The target is a DNA-binding transcriptional regulator of the ArsR family, from Actinomycetota. Its site spans helical surfaces bearing both nonpolar and charged side chains, together with a proline-rich C-terminal tail. The binder is a nanobody (VHH). All structures and binding outcomes here are computed predictions, not measurements.

Target sequence: MPLPSEHLPAERPLDHDEAEALAESMRAFATGSRLRLLWALLDGELTVEQLAERTGLSPSAASHQLRVLRQGRLVSVRRSGRHAHYRLHDPHMVDLLAALRHHHEHVNPPAPAA

Starting nanobody: QVQLVESGGGLVQAGGSLRLSCAASGSIISVIEMGWYRQAPGKQREVVATSTSTGLTLYADSVKGRFTISRDNDKNTVDLQMNNLKPEDTADYYCRALVRREGEPVRDYWGQGTQVTVSS

Computed backbone of the complex, before any changes:
């Protein structure tokens, strides 16, 4: 059965299967700890130990959360010797995090400058 | 360190236009996001518009269609073209930049603000 292609139908809503798949992808953002890990990775490539230190997680908790993020393709991993180095999966992750913060700050105004 | 310098504020009649500009300078590897925030007397600071290095722009609903943010990644500048200004746009406008510097975690920097007053 052919998939819809170049035609732009006026009434092509997100169907049930697409919506469930997108919902599953978004669940990777479902915890504060994973969001903090993603935010720390704006610095570039970091090890599990560095990410744990920056987020206040134990190394084992950080490693577990990073596995969830990697399975969701929100982060990528590169191994160098005995250490795993994590980074945001692609540059559009920056845009996603920015949009989330923009919405959050729209509802919850940012703190005044110190 | 990093400095943000704003310019372009002033007094304008309702319906008029202003262009705000902000330049980030100092020891900068990259600027991840730049944006404009505003705070009117007695109100909380609110986000107006932001722009990322990949070209995503986001606007508060209250300014969509009237304000346009633009960014120059080479100069690390961000401008805000404000058209069809209304008295409720009166506020102090602040530039914010999310900056990556060598040897430090990514962090936000703020400018000192520039006043916009819209008279009826």
């Amino acid at each position: 059965m052919p998939l819809p292609s170049e035609h732009l139908p006026a009434e092509r809503p997100l169907d049930h299967d697409e919506a469930e798949a997108l919902a599953e992808s978004m669940r990777a953002f479902a915890t504060g700890s994973r969001l903090r890990l993603l935010w720390a990775l704006l610095d570039g490539e970091l090890t599990v130990e560095q990410l744990a230190e920056r987020t206040g997680l134990s190394p084992s908790a950080a490693s577990h959360q990073l596995r969830v993020l990697r399975q969701g393709r929100l982060v990528s991993v590169r191994r160098s010797g005995r250490h795993a180095h994590y980074r945001l999966h692609d540059p559009h992750m920056v845009d996603l995090l920015a949009a989330l913060r923009h919405h959050h700050e729209h509802v919850n105004p940012p703190a005044p400058a110190a | 360190q990093v400095q943000l310098v704003e310019s372009g504020g002033g007094l304008v009649q309702a319906g008029g236009s202003l262009r705000l500009s902000c330049a980030a300078s100092g020891s900068i590897i990259s600027v991840i996001e730049m944006g404009w925030y505003r705070q009117a007397p007695g109100k909380q600071r609110e986000v107006v518009a932001t722009s990322t290095s990949t070209g995503l722009t986001l606007y508060a609903d209250s300014v969509k269609g009237r304000f346009t943010i633009s960014r120059d990644n080479d100069k690390n500048t961000v401008d805000l073209q404000m058209n069809n200004l209304k008295p409720e746009d009166t506020a102090d406008y602040y530039c914010r930049a999310l900056v990556r510097r060598e040897g430090e975690p990514v962090r936000d920097y703020w400018g000192q603000g520039t006043q916009v007053t819209v008279s009826s």

Residues are numbered sequentially along each chain, not by an antibody scheme. In the starting model, CDR1 meets target Leu42, CDR2 lies along the helix carrying Asp95, Ala99 and His102, and CDR3 reaches Leu42, Asp43, Arg54, Arg101 and Glu105. The framework covers the end of that helix and the tail. Each round applies script-chosen replacements to the template, meaning the best nanobody so far.

## Round 1

R96K alters a CDR3 arginine that forms a salt bridge with target Glu105 while lying near the like charge of target Arg101. The variant is a poorer predicted binder and is set aside. It cannot be placed reliably on the target; lysine keeps the charge but may lack the reach and hydrogen-bonding geometry of arginine.

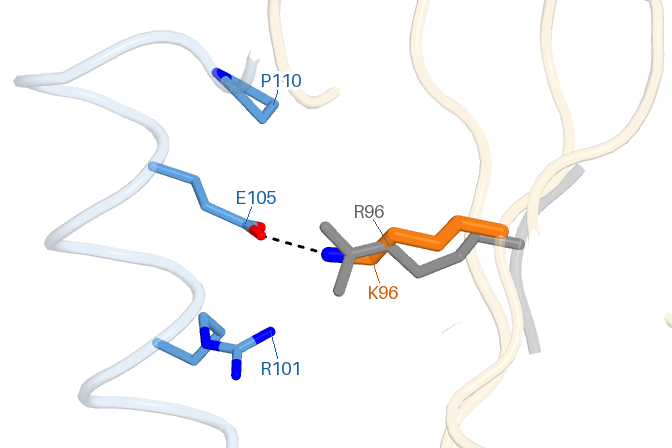
R96K beside target Arg101, Glu105 and Pro110, with the old side chain in gray, the new one in orange and target residues in blue. These views use one predicted model apiece and draw its polar contacts as dashes; the text counts only contacts that most of the models share.

## Round 2

T50S+L56M changes CDR2, where Thr50 grazes target His102 and Leu56 rests against target Asp95. Predicted binding is essentially unchanged, and the starting design remains the template. Ser50 and Met56 make the same contacts as their predecessors, and binder Thr54 now touches target Pro91. Both positions appear to tolerate these conservative changes.

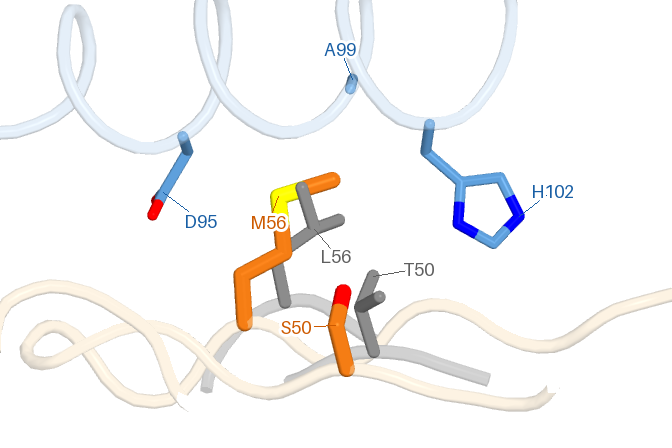
T50S+L56M with target Asp95, Ala99 and His102.

## Round 3

T50D+R100H replaces Thr50, at the edge of target His102, and CDR3 Arg100, which lies against target Asp43 and hydrogen-bonds to its backbone. Predicted affinity decreases sharply, and neither replacement is kept. No dependable complex emerges. Histidine may be too short to reach Asp43, or a carboxylate at position 50 may be costly to bury, but the two effects cannot be separated.

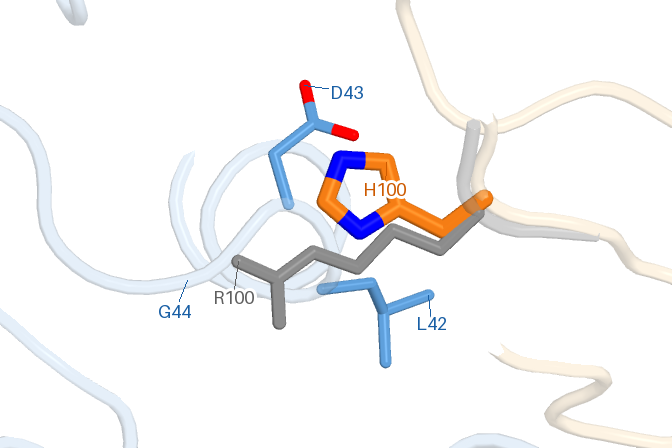
R100H overlaid on the template pose, with target Leu42, Asp43 and Gly44.

## Round 4

E104R+V106M lies in CDR3. Glu104 has only marginal contact with target Asp43, whereas Val106 sits against target Leu42 and Asp43 and hydrogen-bonds to the latter through its own backbone. The result is a large predicted gain, and the variant becomes the template.

Met106 keeps the valine's contacts and extends to target Trp39, while Arg104 remains peripheral. Elsewhere, binder Thr50 gains a hydrogen bond to target His102, and binder Arg100 a salt bridge with Asp43. The longer, flexible methionine plausibly fills a nonpolar patch, and the charge reversal may suit the loop's approach to Asp43. Neither replacement can be credited alone.

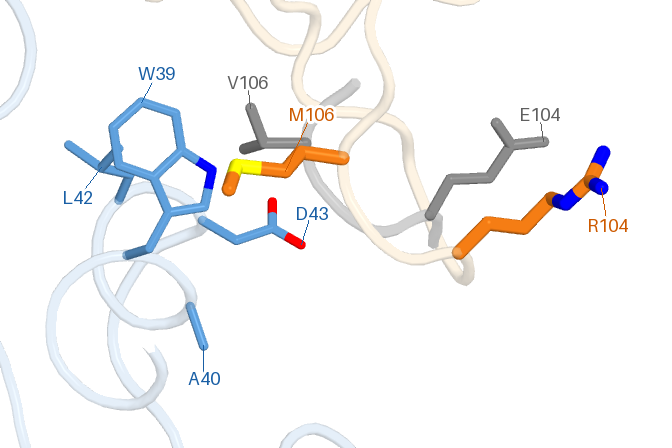
E104R+V106M with target Trp39, Ala40, Leu42 and Asp43.

## Round 5

Y59M+R96Q exchanges CDR2 Tyr59, which brushes target His102, and Arg96, the partner of target Glu105. The calculation strongly disfavors the pair, so the template stands. The binding mode is unresolved. Glutamine cannot form a salt bridge, and together with round 1 this suggests a preference for arginine at position 96, although Met59 may also contribute.

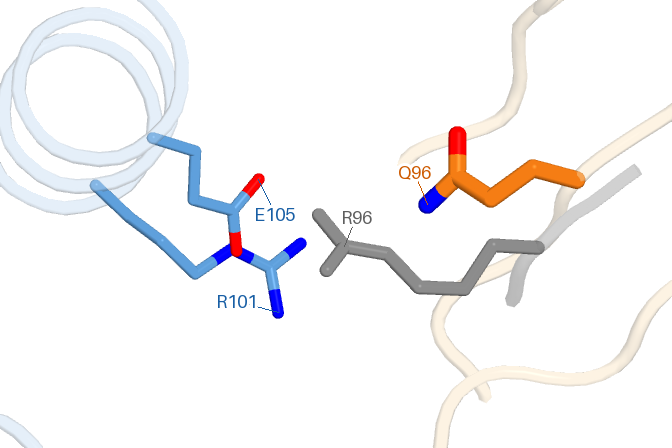
R96Q with target Arg101 and Glu105.

## Round 6

In T52N+R104N, the outgoing residues are CDR2 Thr52, hydrogen-bonded to target Asp95, and Arg104, in slight contact with target Asp43. Predicted binding is greatly reduced, and both replacements are discarded. No trustworthy pose is obtained. Asparagine may fit the surface near Asp95 poorly, or the positive charge at position 104 may matter more than its contact suggests.

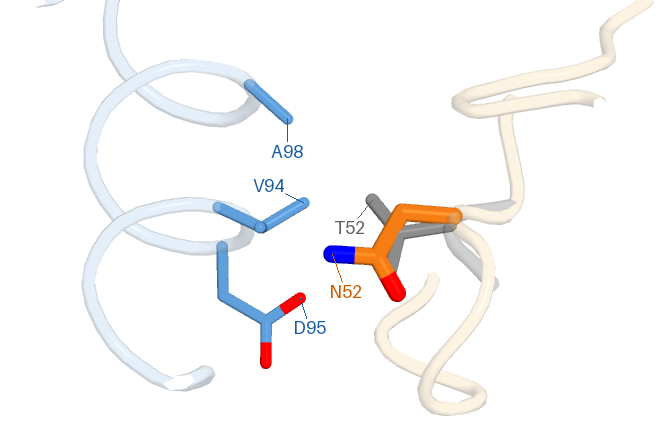
T52N overlaid on the template pose, with target Val94, Asp95 and Ala98.

## Round 7

T54I replaces another CDR2 threonine that hydrogen-bonds to target Asp95. The variant is a much poorer predicted binder and is dropped. Its position on the target is uncertain, but isoleucine has no hydroxyl and probably puts extra nonpolar bulk beside a carboxylate that needs a polar partner.

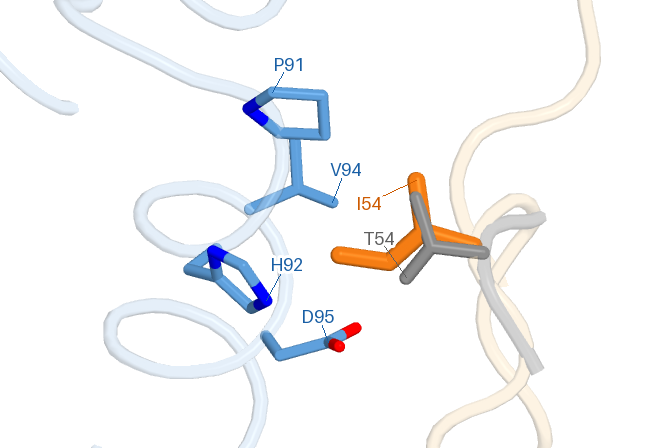
T54I overlaid on the template pose, with target Pro91, His92, Val94 and Asp95.

## Round 8

T52A changes Thr52 alone, the hydrogen-bond partner of target Asp95 seen in round 6. A large predicted loss follows, leaving the template as it is. The model settles on no clear arrangement. Alanine presumably gives up the hydrogen bond and is too small to offer packing in return.

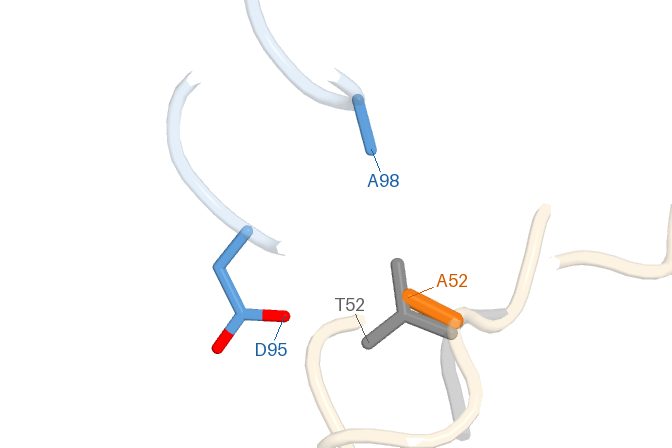
T52A overlaid on the template pose, with target Asp95 and Ala98.

## Round 9

I32Y falls in CDR1, where Ile32 makes a nonpolar contact with target Leu42. Predicted affinity decreases markedly, and isoleucine is retained. The new contacts cannot be assigned, although a long, rigid ring with a polar tip may not fit where a compact aliphatic side chain does.

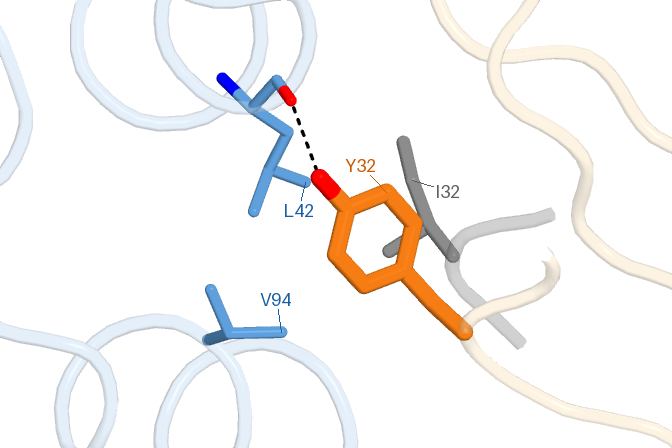
I32Y with target Leu42 and Val94.

## Round 10

E33R+T54R puts arginine in place of CDR1 Glu33, salt-bridged to target Arg101 in the template, and of Thr54, hydrogen-bonded to target Asp95. The combination is heavily disfavored by the calculation and is not adopted. Without a credible pose, the likely causes are repulsion between binder Arg33 and target Arg101, crowding at position 54, or both.

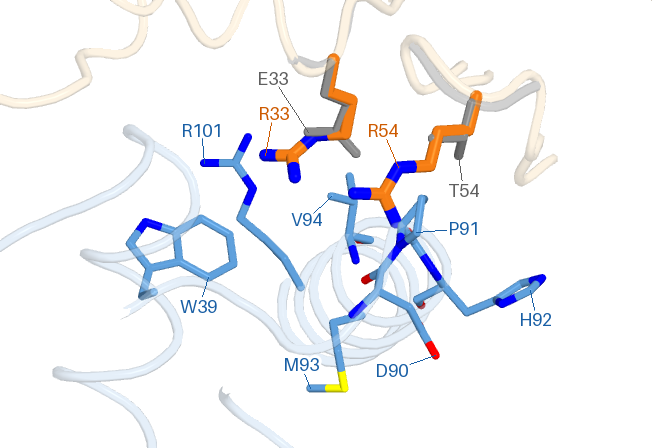
E33R+T54R overlaid on the template pose, with target residues including Trp39, Asp90, Val94 and Arg101.

## Round 11

P105L replaces the CDR3 proline that leans on target Arg54. Predicted binding is substantially reduced, so proline stays. The variant has no well-defined placement. Because proline restricts the backbone, its loss may loosen the loop that presents the neighboring Met106 to the target.

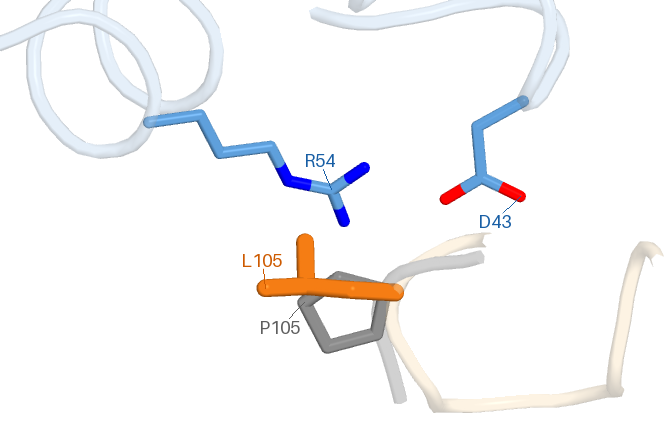
P105L with target Asp43 and Arg54.

## Round 12

L58S+D108E alters CDR2 Leu58, which lies against target Ala99 and His102, and CDR3 Asp108, which forms a salt bridge with target Arg101. This is a far poorer predicted binder, and the template is unchanged. The complex is too uncertain to interpret. Serine probably forfeits nonpolar packing, while the longer glutamate may misplace its charge; either could account for the result.

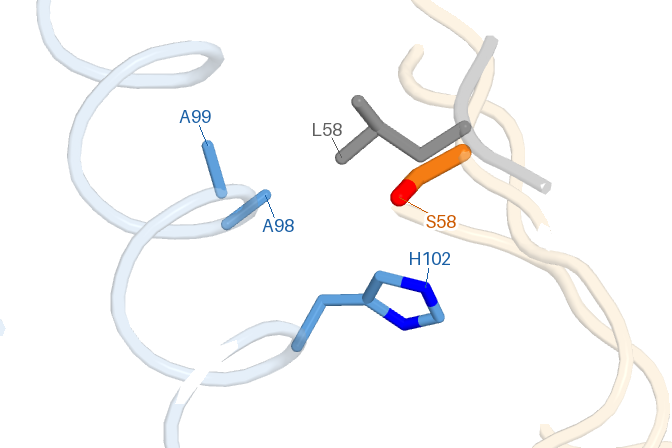
L58S with target Ala98, Ala99 and His102.

## Round 13

T52W introduces tryptophan where Thr52 hydrogen-bonds to target Asp95. Predicted affinity increases, and the replacement joins E104R+V106M in the template.

Trp52 trades the hydrogen bond for packing against target Val94, Ala98 and Arg101. Around it, binder Glu33, Thr54 and Leu58 gain packing with target Arg101, Val94 and Ala98, respectively. Binder Val47 loses contact with target His106, Leu58 leaves target Ala99, and Thr50 no longer hydrogen-bonds to target His102. The broad indole ring seems to cover enough nonpolar helix surface to outweigh these losses, which alanine could not do.

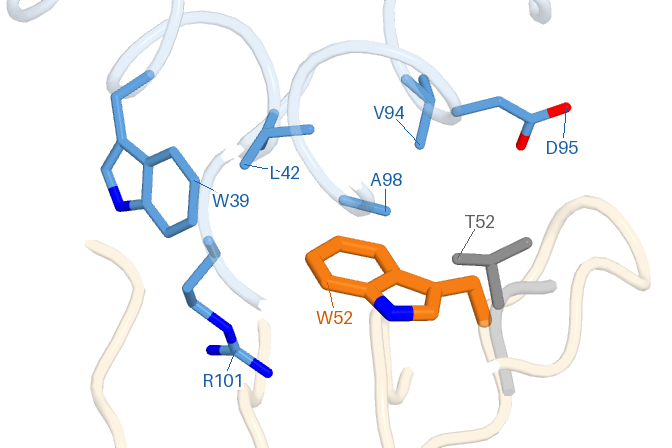
T52W with target Trp39, Leu42, Val94, Asp95, Ala98 and Arg101.

## Round 14

E33W+M106Y replaces Glu33, which both contacts target Arg101 and pairs with its charge, and Met106, which spans target Trp39, Leu42 and Asp43. The predicted loss is large, and neither change is carried forward. No reliable binding geometry is found. Tryptophan removes the acidic partner of Arg101, and tyrosine may be too rigid for the space methionine occupies, but their separate effects are unknown.

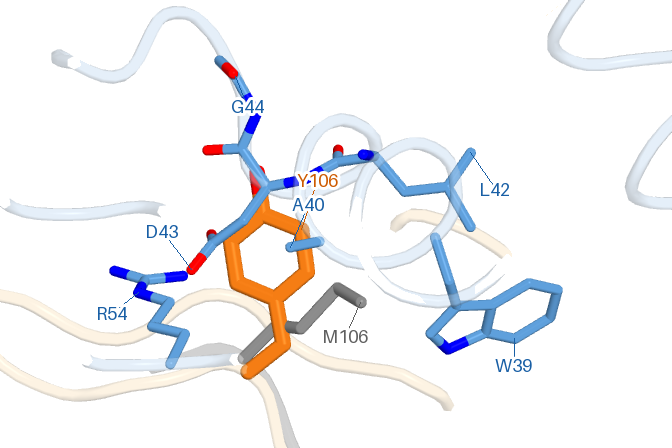
M106Y overlaid on the template pose, with target residues including Trp39, Leu42, Asp43 and Arg54.

## Round 15

W52Y substitutes another aromatic residue for the tryptophan covering target Val94, Ala98 and Arg101. Predicted affinity decreases steeply, and Trp52 is kept. Tyr52 retains only the Ala98 contact, and binder Glu33 loses its packing against Arg101. Aromatic character alone thus appears insufficient, and the size and shape of the indole probably matter.

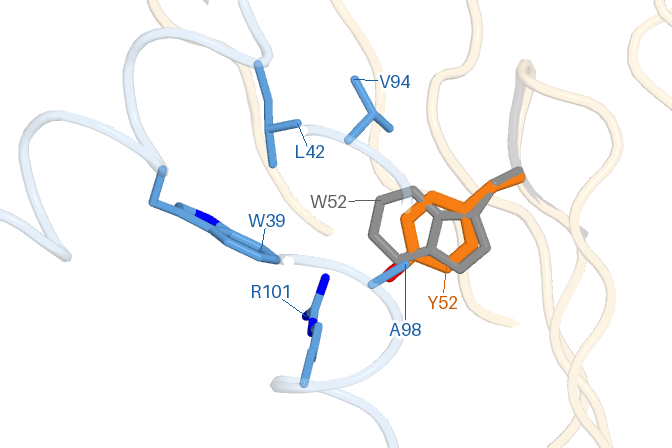
W52Y with target Trp39, Leu42, Val94, Ala98 and Arg101.

## Round 16

R100F changes the arginine that engages target Asp43 through packing, a salt bridge and a hydrogen bond to its backbone. The variant is strongly disfavored by the calculation and is set aside. Phe100 lies against target Asp43 and Arg54 but makes neither polar interaction.

Binder Ser30 gains a hydrogen bond to Asp43 and binder Leu98 reaches target Trp39, while binder Glu33, Trp52 and Pro105 lose packing with target Arg101, Val94 and Arg54, respectively. The new contacts apparently compensate for neither the missing charge pair nor this rearrangement.

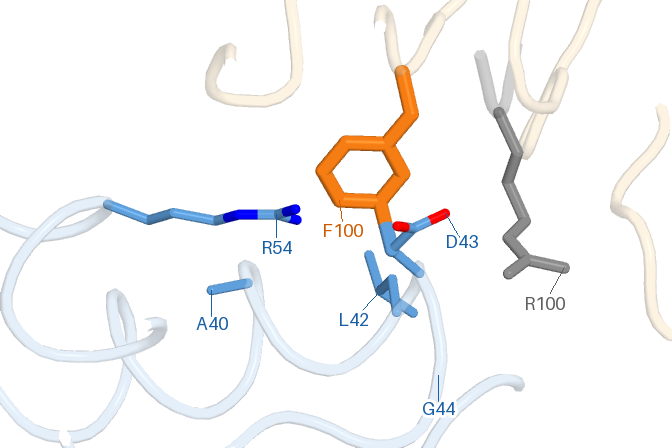
R100F with target Ala40, Leu42, Asp43, Gly44 and Arg54.

## Round 17

L58S, applied alone, replaces the leucine now resting on target Ala98 and His102. Predicted binding is much reduced, and the template keeps Leu58. The variant cannot be positioned with confidence, but a small polar side chain would be expected to leave this helix surface uncovered. L58S could therefore explain round 12, though the template differs and D108E remains untested alone.

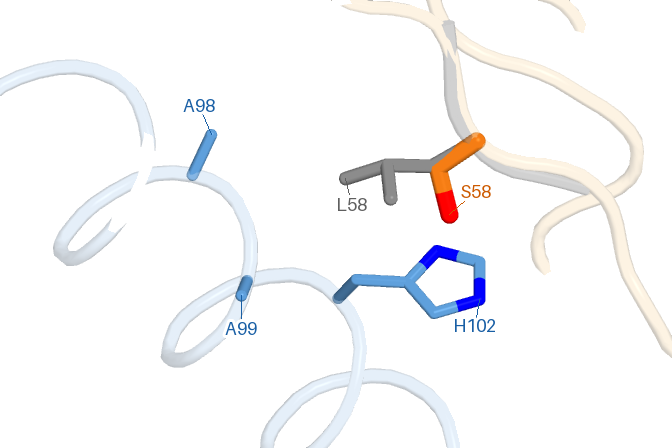
L58S overlaid on the template pose, with target Ala98, Ala99 and His102.

## Final design and target preferences

The best design is that of round 13, T52W+E104R+V106M. It is a far better predicted binder than the starting nanobody, and its interface is modelled with moderate confidence.

Final nanobody: QVQLVESGGGLVQAGGSLRLSCAASGSIISVIEMGWYRQAPGKQREVVATSWSTGLTLYADSVKGRFTISRDNDKNTVDLQMNNLKPEDTADYYCRALVRREGRPMRDYWGQGTQVTVSS

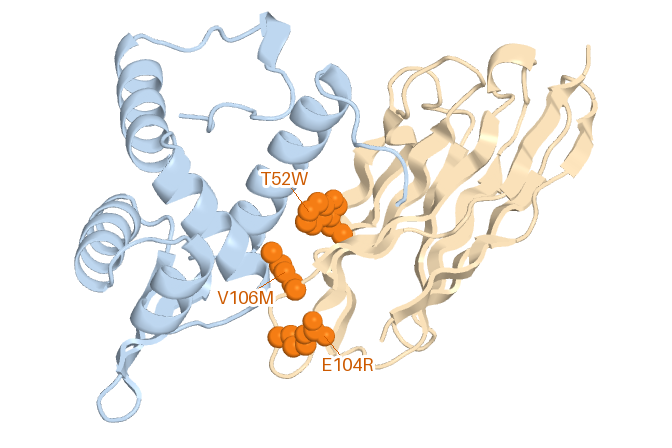
The whole final complex, with the target in pale blue, the binder in pale orange and side chains that differ from the start as orange spheres.

The predictions favor closely fitted nonpolar side chains on two target surfaces. Binder Trp52 and Leu58 cover the helix face from Val94 to His102, while a compact Ile32 and a flexible Met106 meet the patch around Leu42, with Pro105 against target Arg54. Met106 is supported only in combination with Arg104. Framework Tyr37, Gln44, Arg45 and Val47 contact the helix end and tail, but are untested.

Around this packing, the predictions favor complementary polar partners: arginine at binder positions 96 and 100 for target Glu105 and Asp43, threonine at 54 for target Asp95 and, on evidence from paired replacements only, glutamate at 33 for target Arg101. They tolerate T50S+L56M. They disfavor removing those polar partners, shrinking positions 52 or 58, and placing tyrosine at 32 or leucine at 105. Even similar side chains, such as lysine for Arg96 or tyrosine for Trp52, reduce predicted binding.